The target was the Streptomyces killer toxin-like beta/gamma crystallin domain-containing protein from Actinomycetes.

Target sequence: MAVLTALAGTLTTVLTASPAAAAGCYEGAVSFPTQNLTVGSIRYLPSASSYYTTSSRCSDIQIDLTNNGDVYWDVRLCWWGGTCKPYQLVRANAGYVILATQVLDGTKFTIQIYNSFDWDYPVGGKVAA

Starting nanobody, numbered sequentially: QVQLQESGGGLVEAGGSLRLSCLGSGLTSRIALMGWFRQAPGKEREFVASIFWKIGETNYADSVKGRFTISRDNAKNTVYLQMSSLKPEDTAVYYCAGILRTVSRVWGQGTQVTVSS

This is the structural model for those sequences.
Amino acid sequence: MAVLTALAGTLTTVLTASPAAAAGCYEGAVSFPTQNLTVGSIRYLPSASSYYTTSSRCSDIQIDLTNNGDVYWDVRLCWWGGTCKPYQLVRANAGYVILATQVLDGTKFTIQIYNSFDWDYPVGGKVAA
Amino acid sequence: QVQLQESGGGLVEAGGSLRLSCLGSGLTSRIALMGWFRQAPGKEREFVASIFWKIGETNYADSVKGRFTISRDNAKNTVYLQMSSLKPEDTAVYYCAGILRTVSRVWGQGTQVTVSS
Repeated sequence: MAVLTALAGTLTTVLTASPAAAAGCYEGAVSFPTQNLTVGSIRYLPSASSYYTTSSRCSDIQIDLTNNGDVYWDVRLCWWGGTCKPYQLVRANAGYVILATQVLDGTKFTIQIYNSFDWDYPVGGKVAA
Repeated sequence: QVQLQESGGGLVEAGGSLRLSCLGSGLTSRIALMGWFRQAPGKEREFVASIFWKIGETNYADSVKGRFTISRDNAKNTVYLQMSSLKPEDTAVYYCAGILRTVSRVWGQGTQVTVSS
């Protein structure tokens, strides 16, 4: 569990953050469809050749994974044209999980989901940024 | 359905090295993340190192960075902790732990490491 706690998922925004912008964060979330992911492969979000852009509606980048089981997925955030953050375990069907905090508006990023299961497994969800 | 058994602990002089092993048995294909924790007398258990089972990506506590290395051998269902430049402060019971993809945690029984000055 220490790796999960090391992800700093409990970081709070400093009080100078605009609460009204945070209130609209999840209404603008972008869905990605539930699709089968082959064992040992990576799903690139939004796609292999495109990126998400952070908005003023959210201060953080978050993902809400949907799966038909109560499982952990291996997920990482990658800056567009840059490096990737370390992988983290993301529990499916557990609501939004923070992938990065206090990200500047207009930042381009992708998300990678790795299938470490021993079987092909569908995954879908939403990204709030 | 997953059991973990540590080995390799013992007495070592400061500056020395030890290699701990953690053997997994049972439904080990369910392992998502493996790690090492330690507990010194009178203190709380603390994180030492972790490794993603399939991807191999590692993480370390600041107190051990540069001195300890975690690795795994998936074919043998074993995780290792190579400890170098050991200090008396590293004296503790070392526990292997796993986080399963089915959102549960498993612990080994622990192995004692004693670093003499």

All structures and effects on binding described here were computed, not measured.

## Position 54

Isoleucine in place of the binder's Lys54, in CDR2, was predicted to be helpful. Lysine had rested against the target's Ser116, hydrogen bonded to its backbone and formed a salt bridge with Asp118. Isoleucine kept only the packing on Ser116, so the contacts alone did not explain the gain. Perhaps a compact, less flexible side chain was cheaper to hold there. This variant became the baseline.

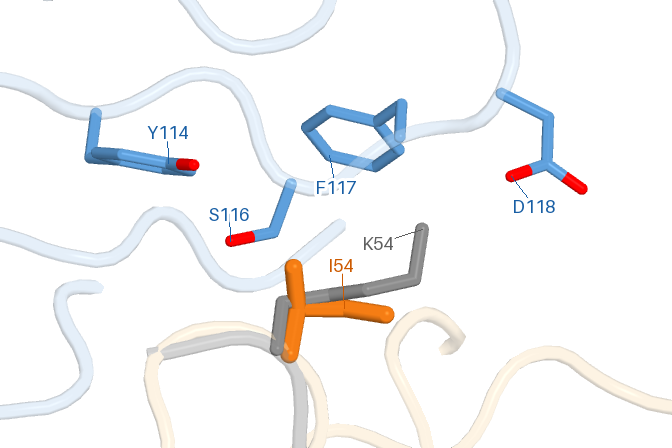
Isoleucine (orange) in place of Lys54 (gray), with target residues, including Ser116 and Asp118, in blue. In every panel, a dashed line is a polar contact in that particular model; only those that persist from model to model count as bonds in the text.

## Position 105

With glutamate in place of Arg105, in CDR3, predicted affinity rose. Arginine had made no lasting target contact, whereas glutamate grazed the target's Ala2 and Val3 in a shifted pose. Those residues begin a helix, where exposed backbone NH groups generally suit a negative charge, which may explain the benefit. The swap was carried forward.

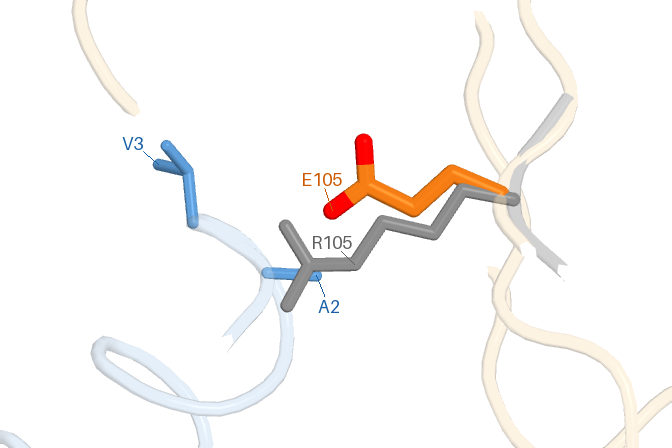
Glutamate in place of Arg105 near the target's Ala2 and Val3, with the old binder laid onto the new pose.

## Positions 29 and 101

Histidine in place of Ser29, together with asparagine in place of Arg101, was predicted to be very harmful. In CDR1, Ser29 had hydrogen bonded to the target's Asp118. In CDR3, Arg101 had hydrogen bonded to the target's Tyr72 backbone, formed a salt bridge with Asp74 and leaned on Phe117. The variant could not be placed reliably on the target. Losing the salt bridge was a plausible cause, but the two swaps could not be separated.

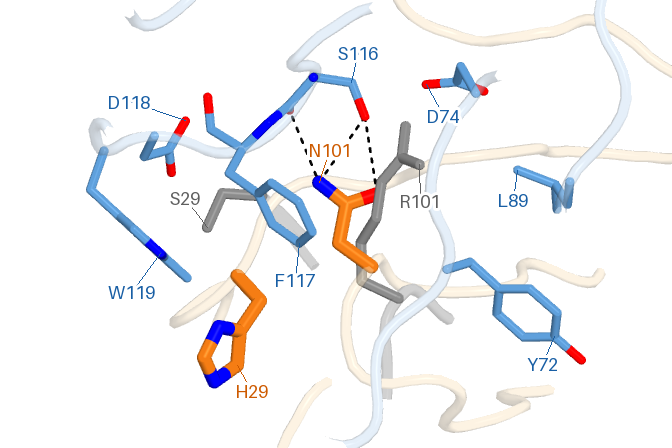
Histidine in place of Ser29 and asparagine in place of Arg101, with the target's Tyr72, Asp74, Phe117 and Asp118.

## Position 54 again

Leucine in place of Ile54 made predicted affinity fall sharply. Isoleucine had packed against the target's Ser116, but leucine gave no trustworthy binding model. Since lysine had also been accommodated, hydrophobicity alone could not account for this. Leucine's forked tip may have fitted poorly.

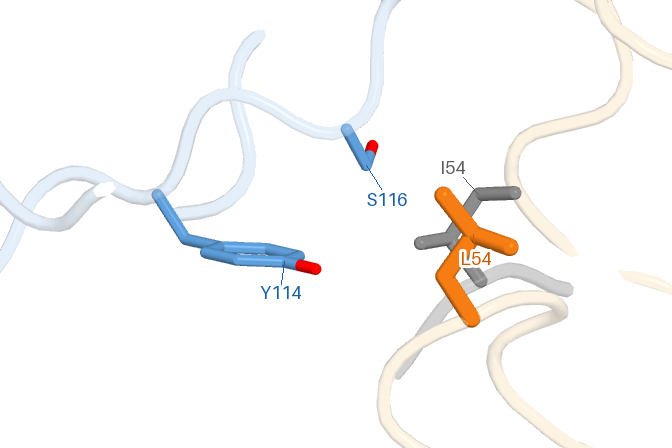
Leucine in place of Ile54, beside the target's Tyr114 and Ser116.

## Positions 97 and 99

Predicted affinity fell with valine in place of Ala97 and phenylalanine in place of Ile99, both in CDR3. Neither residue at 97 held a target contact, and phenylalanine met the same target residues as isoleucine: Leu4, Tyr72 and Leu89. The pose moved, and the binder's Arg30 gained contacts with the target's Ser116 and Asp118. Extra bulk may have disturbed the fit, though the contacts singled out neither swap.

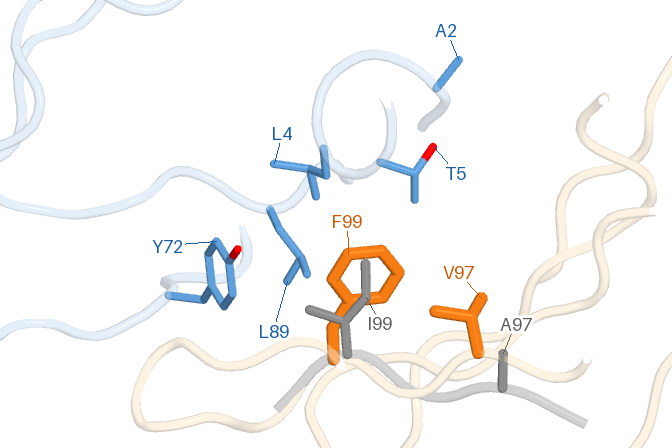
Valine in place of Ala97 and phenylalanine in place of Ile99, with the target's Leu4, Tyr72 and Leu89.

## Position 50

Tryptophan in place of Ser50, in CDR2, was predicted to be strongly harmful. Neither side chain engaged the target consistently, yet the pose changed and the binder's Arg30 came to rest on the target's Trp119. Direct contacts offered no explanation, though the large ring may have crowded neighbouring binder residues.

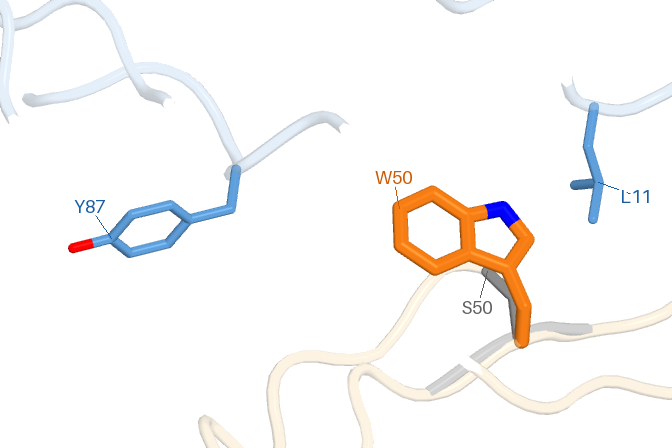
Tryptophan in place of Ser50 with the target's Leu11 and Tyr87, the old binder laid onto the new pose.

## Position 99

A large fall in predicted affinity followed leucine in place of Ile99. Isoleucine had sat against the target's hydrophobic Leu4, Tyr72 and Leu89, while the leucine variant found no dependable pose. The two are isomers, so shape probably mattered. Isoleucine branches next to the backbone, which could aid both packing and loop conformation.

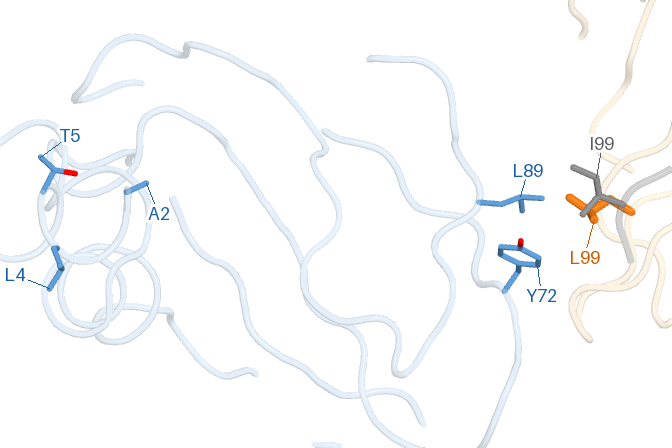
Leucine in place of Ile99, among the target's Leu4, Tyr72 and Leu89.

## Position 101

Threonine in place of Arg101 was predicted to be very harmful, and the binder's placement became uncertain. Short and neutral, threonine could not reproduce arginine's salt bridge with the target's Asp74, and was unlikely to match its packing on Phe117. This single swap showed that replacing Arg101 could be enough to unsettle the model, consistent with the earlier asparagine variant.

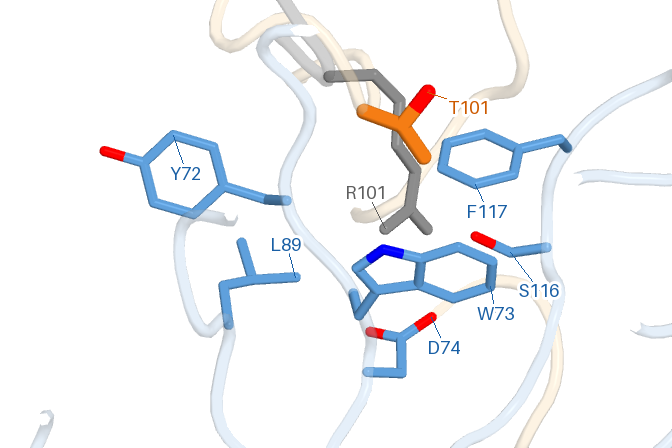
Threonine in place of Arg101, near the target's Tyr72, Asp74 and Phe117.

## Position 103

With tyrosine in place of Val103, in CDR3, predicted affinity fell steeply. Valine had packed against the target's Asp70, Val71, Tyr72 and Arg91. Tyrosine kept all of these and added hydrogen bonds to the Val71 backbone and Arg91, so the contacts did not account for the loss. Accommodating a large polar ring may have cost more than the bonds returned.

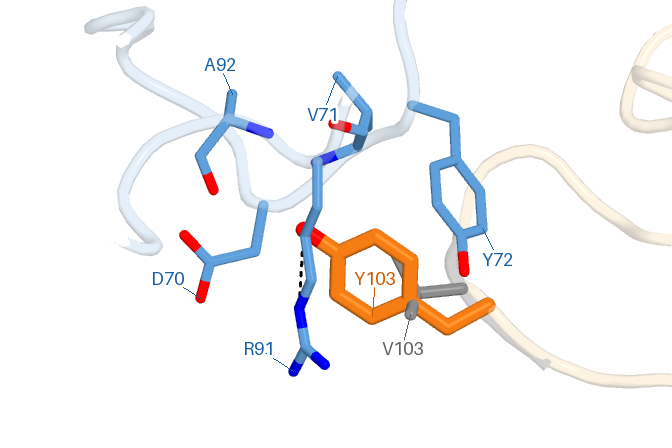
Tyrosine in place of Val103, with the target's Asp70, Val71, Tyr72 and Arg91.

## Positions 100 and 103

Methionine in place of Leu100, combined with proline in place of Val103, was predicted to be helpful. Methionine, like leucine, only brushed the target's Tyr72, and proline kept valine's packing partners. Elsewhere, the binder's Arg30 gained a hydrogen bond to the target's Ser116 backbone and a salt bridge with Asp118. Proline may have stiffened CDR3, but neither swap was tested alone. Both entered the baseline.

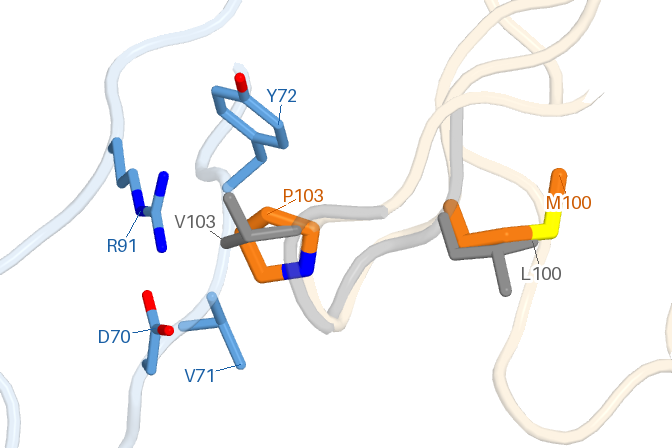
Methionine in place of Leu100 and proline in place of Val103, with the target's Asp70, Val71, Tyr72 and Arg91.

## Position 52

Tryptophan in place of Phe52, in CDR2, sent predicted affinity far down. Phenylalanine had lain across the target's Asp74, Tyr87, Gln88 and Leu89, whereas tryptophan yielded no credible docked arrangement. That surface probably had room for a single ring but not the wider indole.

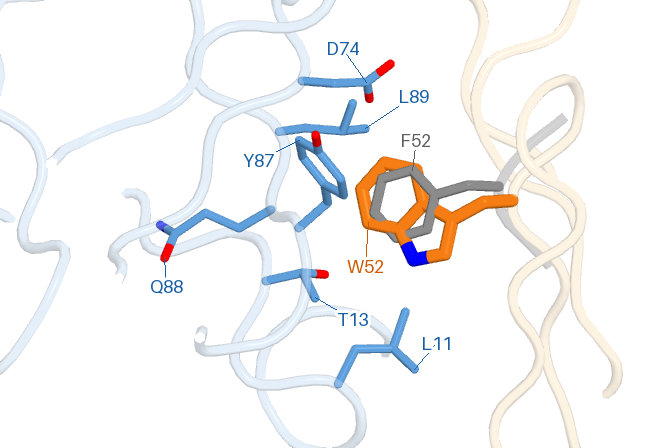
Tryptophan in place of Phe52, facing the target's Asp74, Tyr87, Gln88 and Leu89.

## Position 30

Serine in place of Arg30, in CDR1, was predicted to be harmless, with no real gain either. Arginine's hydrogen bond to the target's Ser116 backbone and its salt bridge with Asp118 disappeared, as did a hydrogen bond from the binder's Arg101 to Ser116. These links apparently added little, perhaps because water could replace them. The baseline kept Arg30.

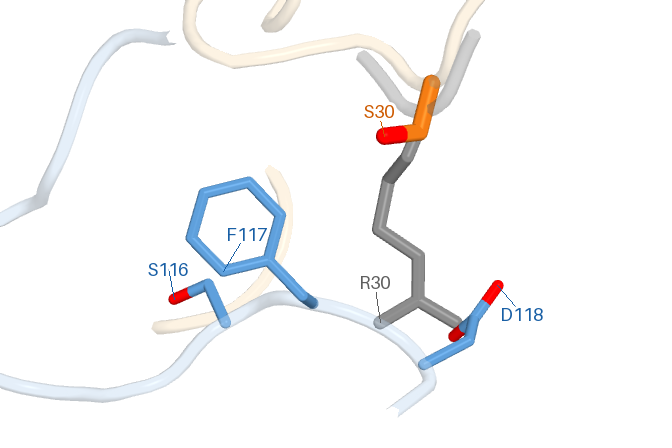
Serine in place of Arg30, near the target's Ser116, Phe117 and Asp118.

## Position 33

Predicted affinity fell heavily with phenylalanine in place of Leu33, in CDR1. Leucine had touched both the target's helical Leu7 and its strand residue Leu89, but phenylalanine kept only Leu89. A flat, rigid ring seemed less able to fit between the two.

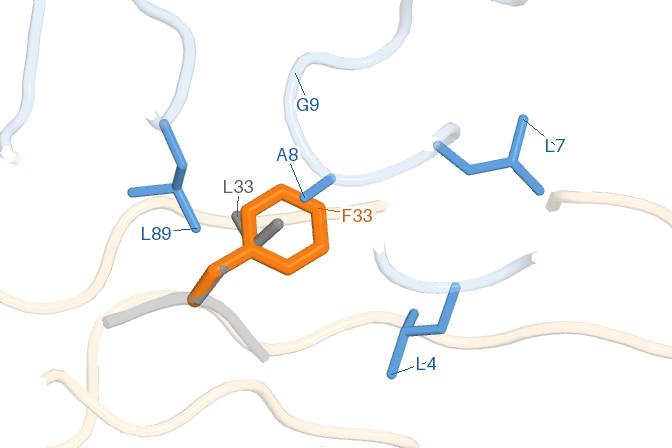
Phenylalanine in place of Leu33, with the target's Leu4, Leu7 and Leu89.

## Position 98

Serine in place of Gly98, in CDR3, left predicted affinity essentially unchanged. Neither residue made a persistent target contact, and the small added side chain seemed to be tolerated. The baseline retained glycine.

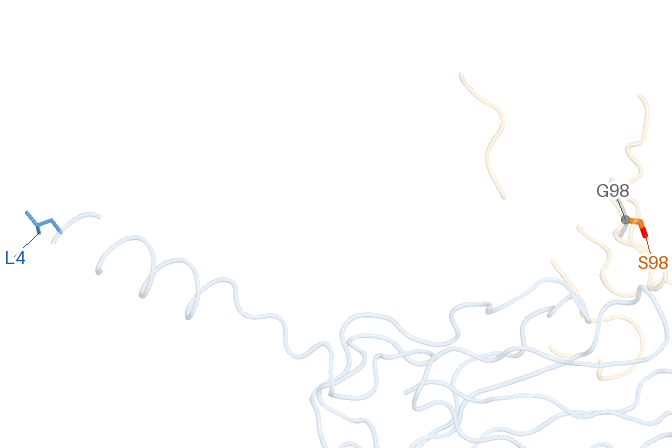
Serine in place of Gly98, with the target's Leu4.

## Position 103 again

Glutamine in place of Pro103 was predicted to be severely harmful. It gained hydrogen bonds to the target's Asp70 backbone and Arg91, but lost proline's packing on Val71. The binder's Arg30 also lost its bond to the target's Ser116 and met Trp119. As with tyrosine, extra hydrogen bonds came with a worse prediction, suggesting that this site preferred a compact nonpolar residue.

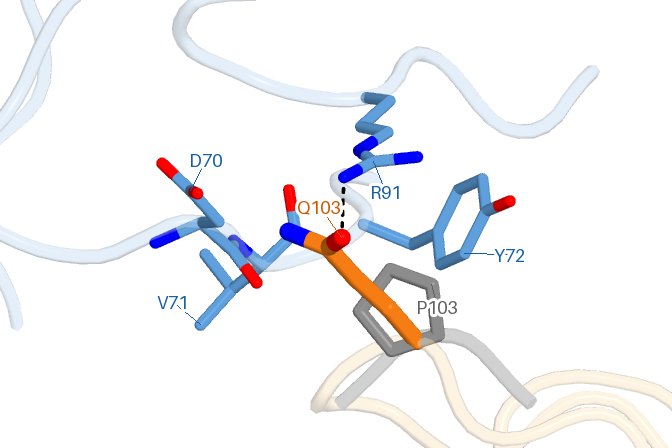
Glutamine in place of Pro103, with the target's Asp70, Val71, Tyr72 and Arg91.

## What the predictions favored

The best design carried Ile54, Met100, Pro103 and Glu105. Its predicted affinity was far above that of the start, and its interface was modelled with confidence.

Final sequence: QVQLQESGGGLVEAGGSLRLSCLGSGLTSRIALMGWFRQAPGKEREFVASIFWIIGETNYADSVKGRFTISRDNAKNTVYLQMSSLKPEDTAVYYCAGIMRTPSEVWGQGTQVTVSS

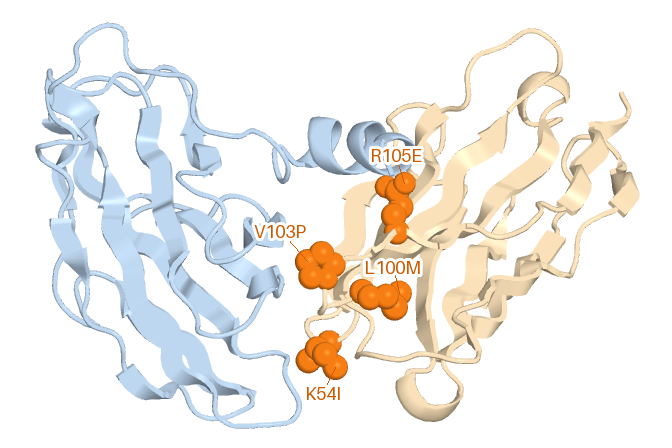
The final complex, with the target pale blue, the binder pale orange and side chains that differ from the start as orange spheres.

The predictions favored closely fitted hydrophobic side chains around the target's Leu89: leucine at binder position 33, phenylalanine at 52 and isoleucine at 99. They also favored isoleucine at 54 against the target's Ser116, and compact proline or valine at 103 against its Tyr72 and Arg91. The binder's Ala32, Ile55 and Glu57 contributed contacts but were never varied.

Charge was favored at two binder positions: arginine at 101, paired with the target's Asp74, and glutamate at 105, which in the final model hydrogen bonded to the target's Val3 and Leu4 backbone. Salt bridges to the target's Asp118 appeared dispensable. The swaps to avoid, by these predictions, were larger rings at binder positions 33, 50 and 52, leucine for isoleucine at 54 or 99, short neutral residues at 101, and larger polar ones at 103, even when they added hydrogen bonds.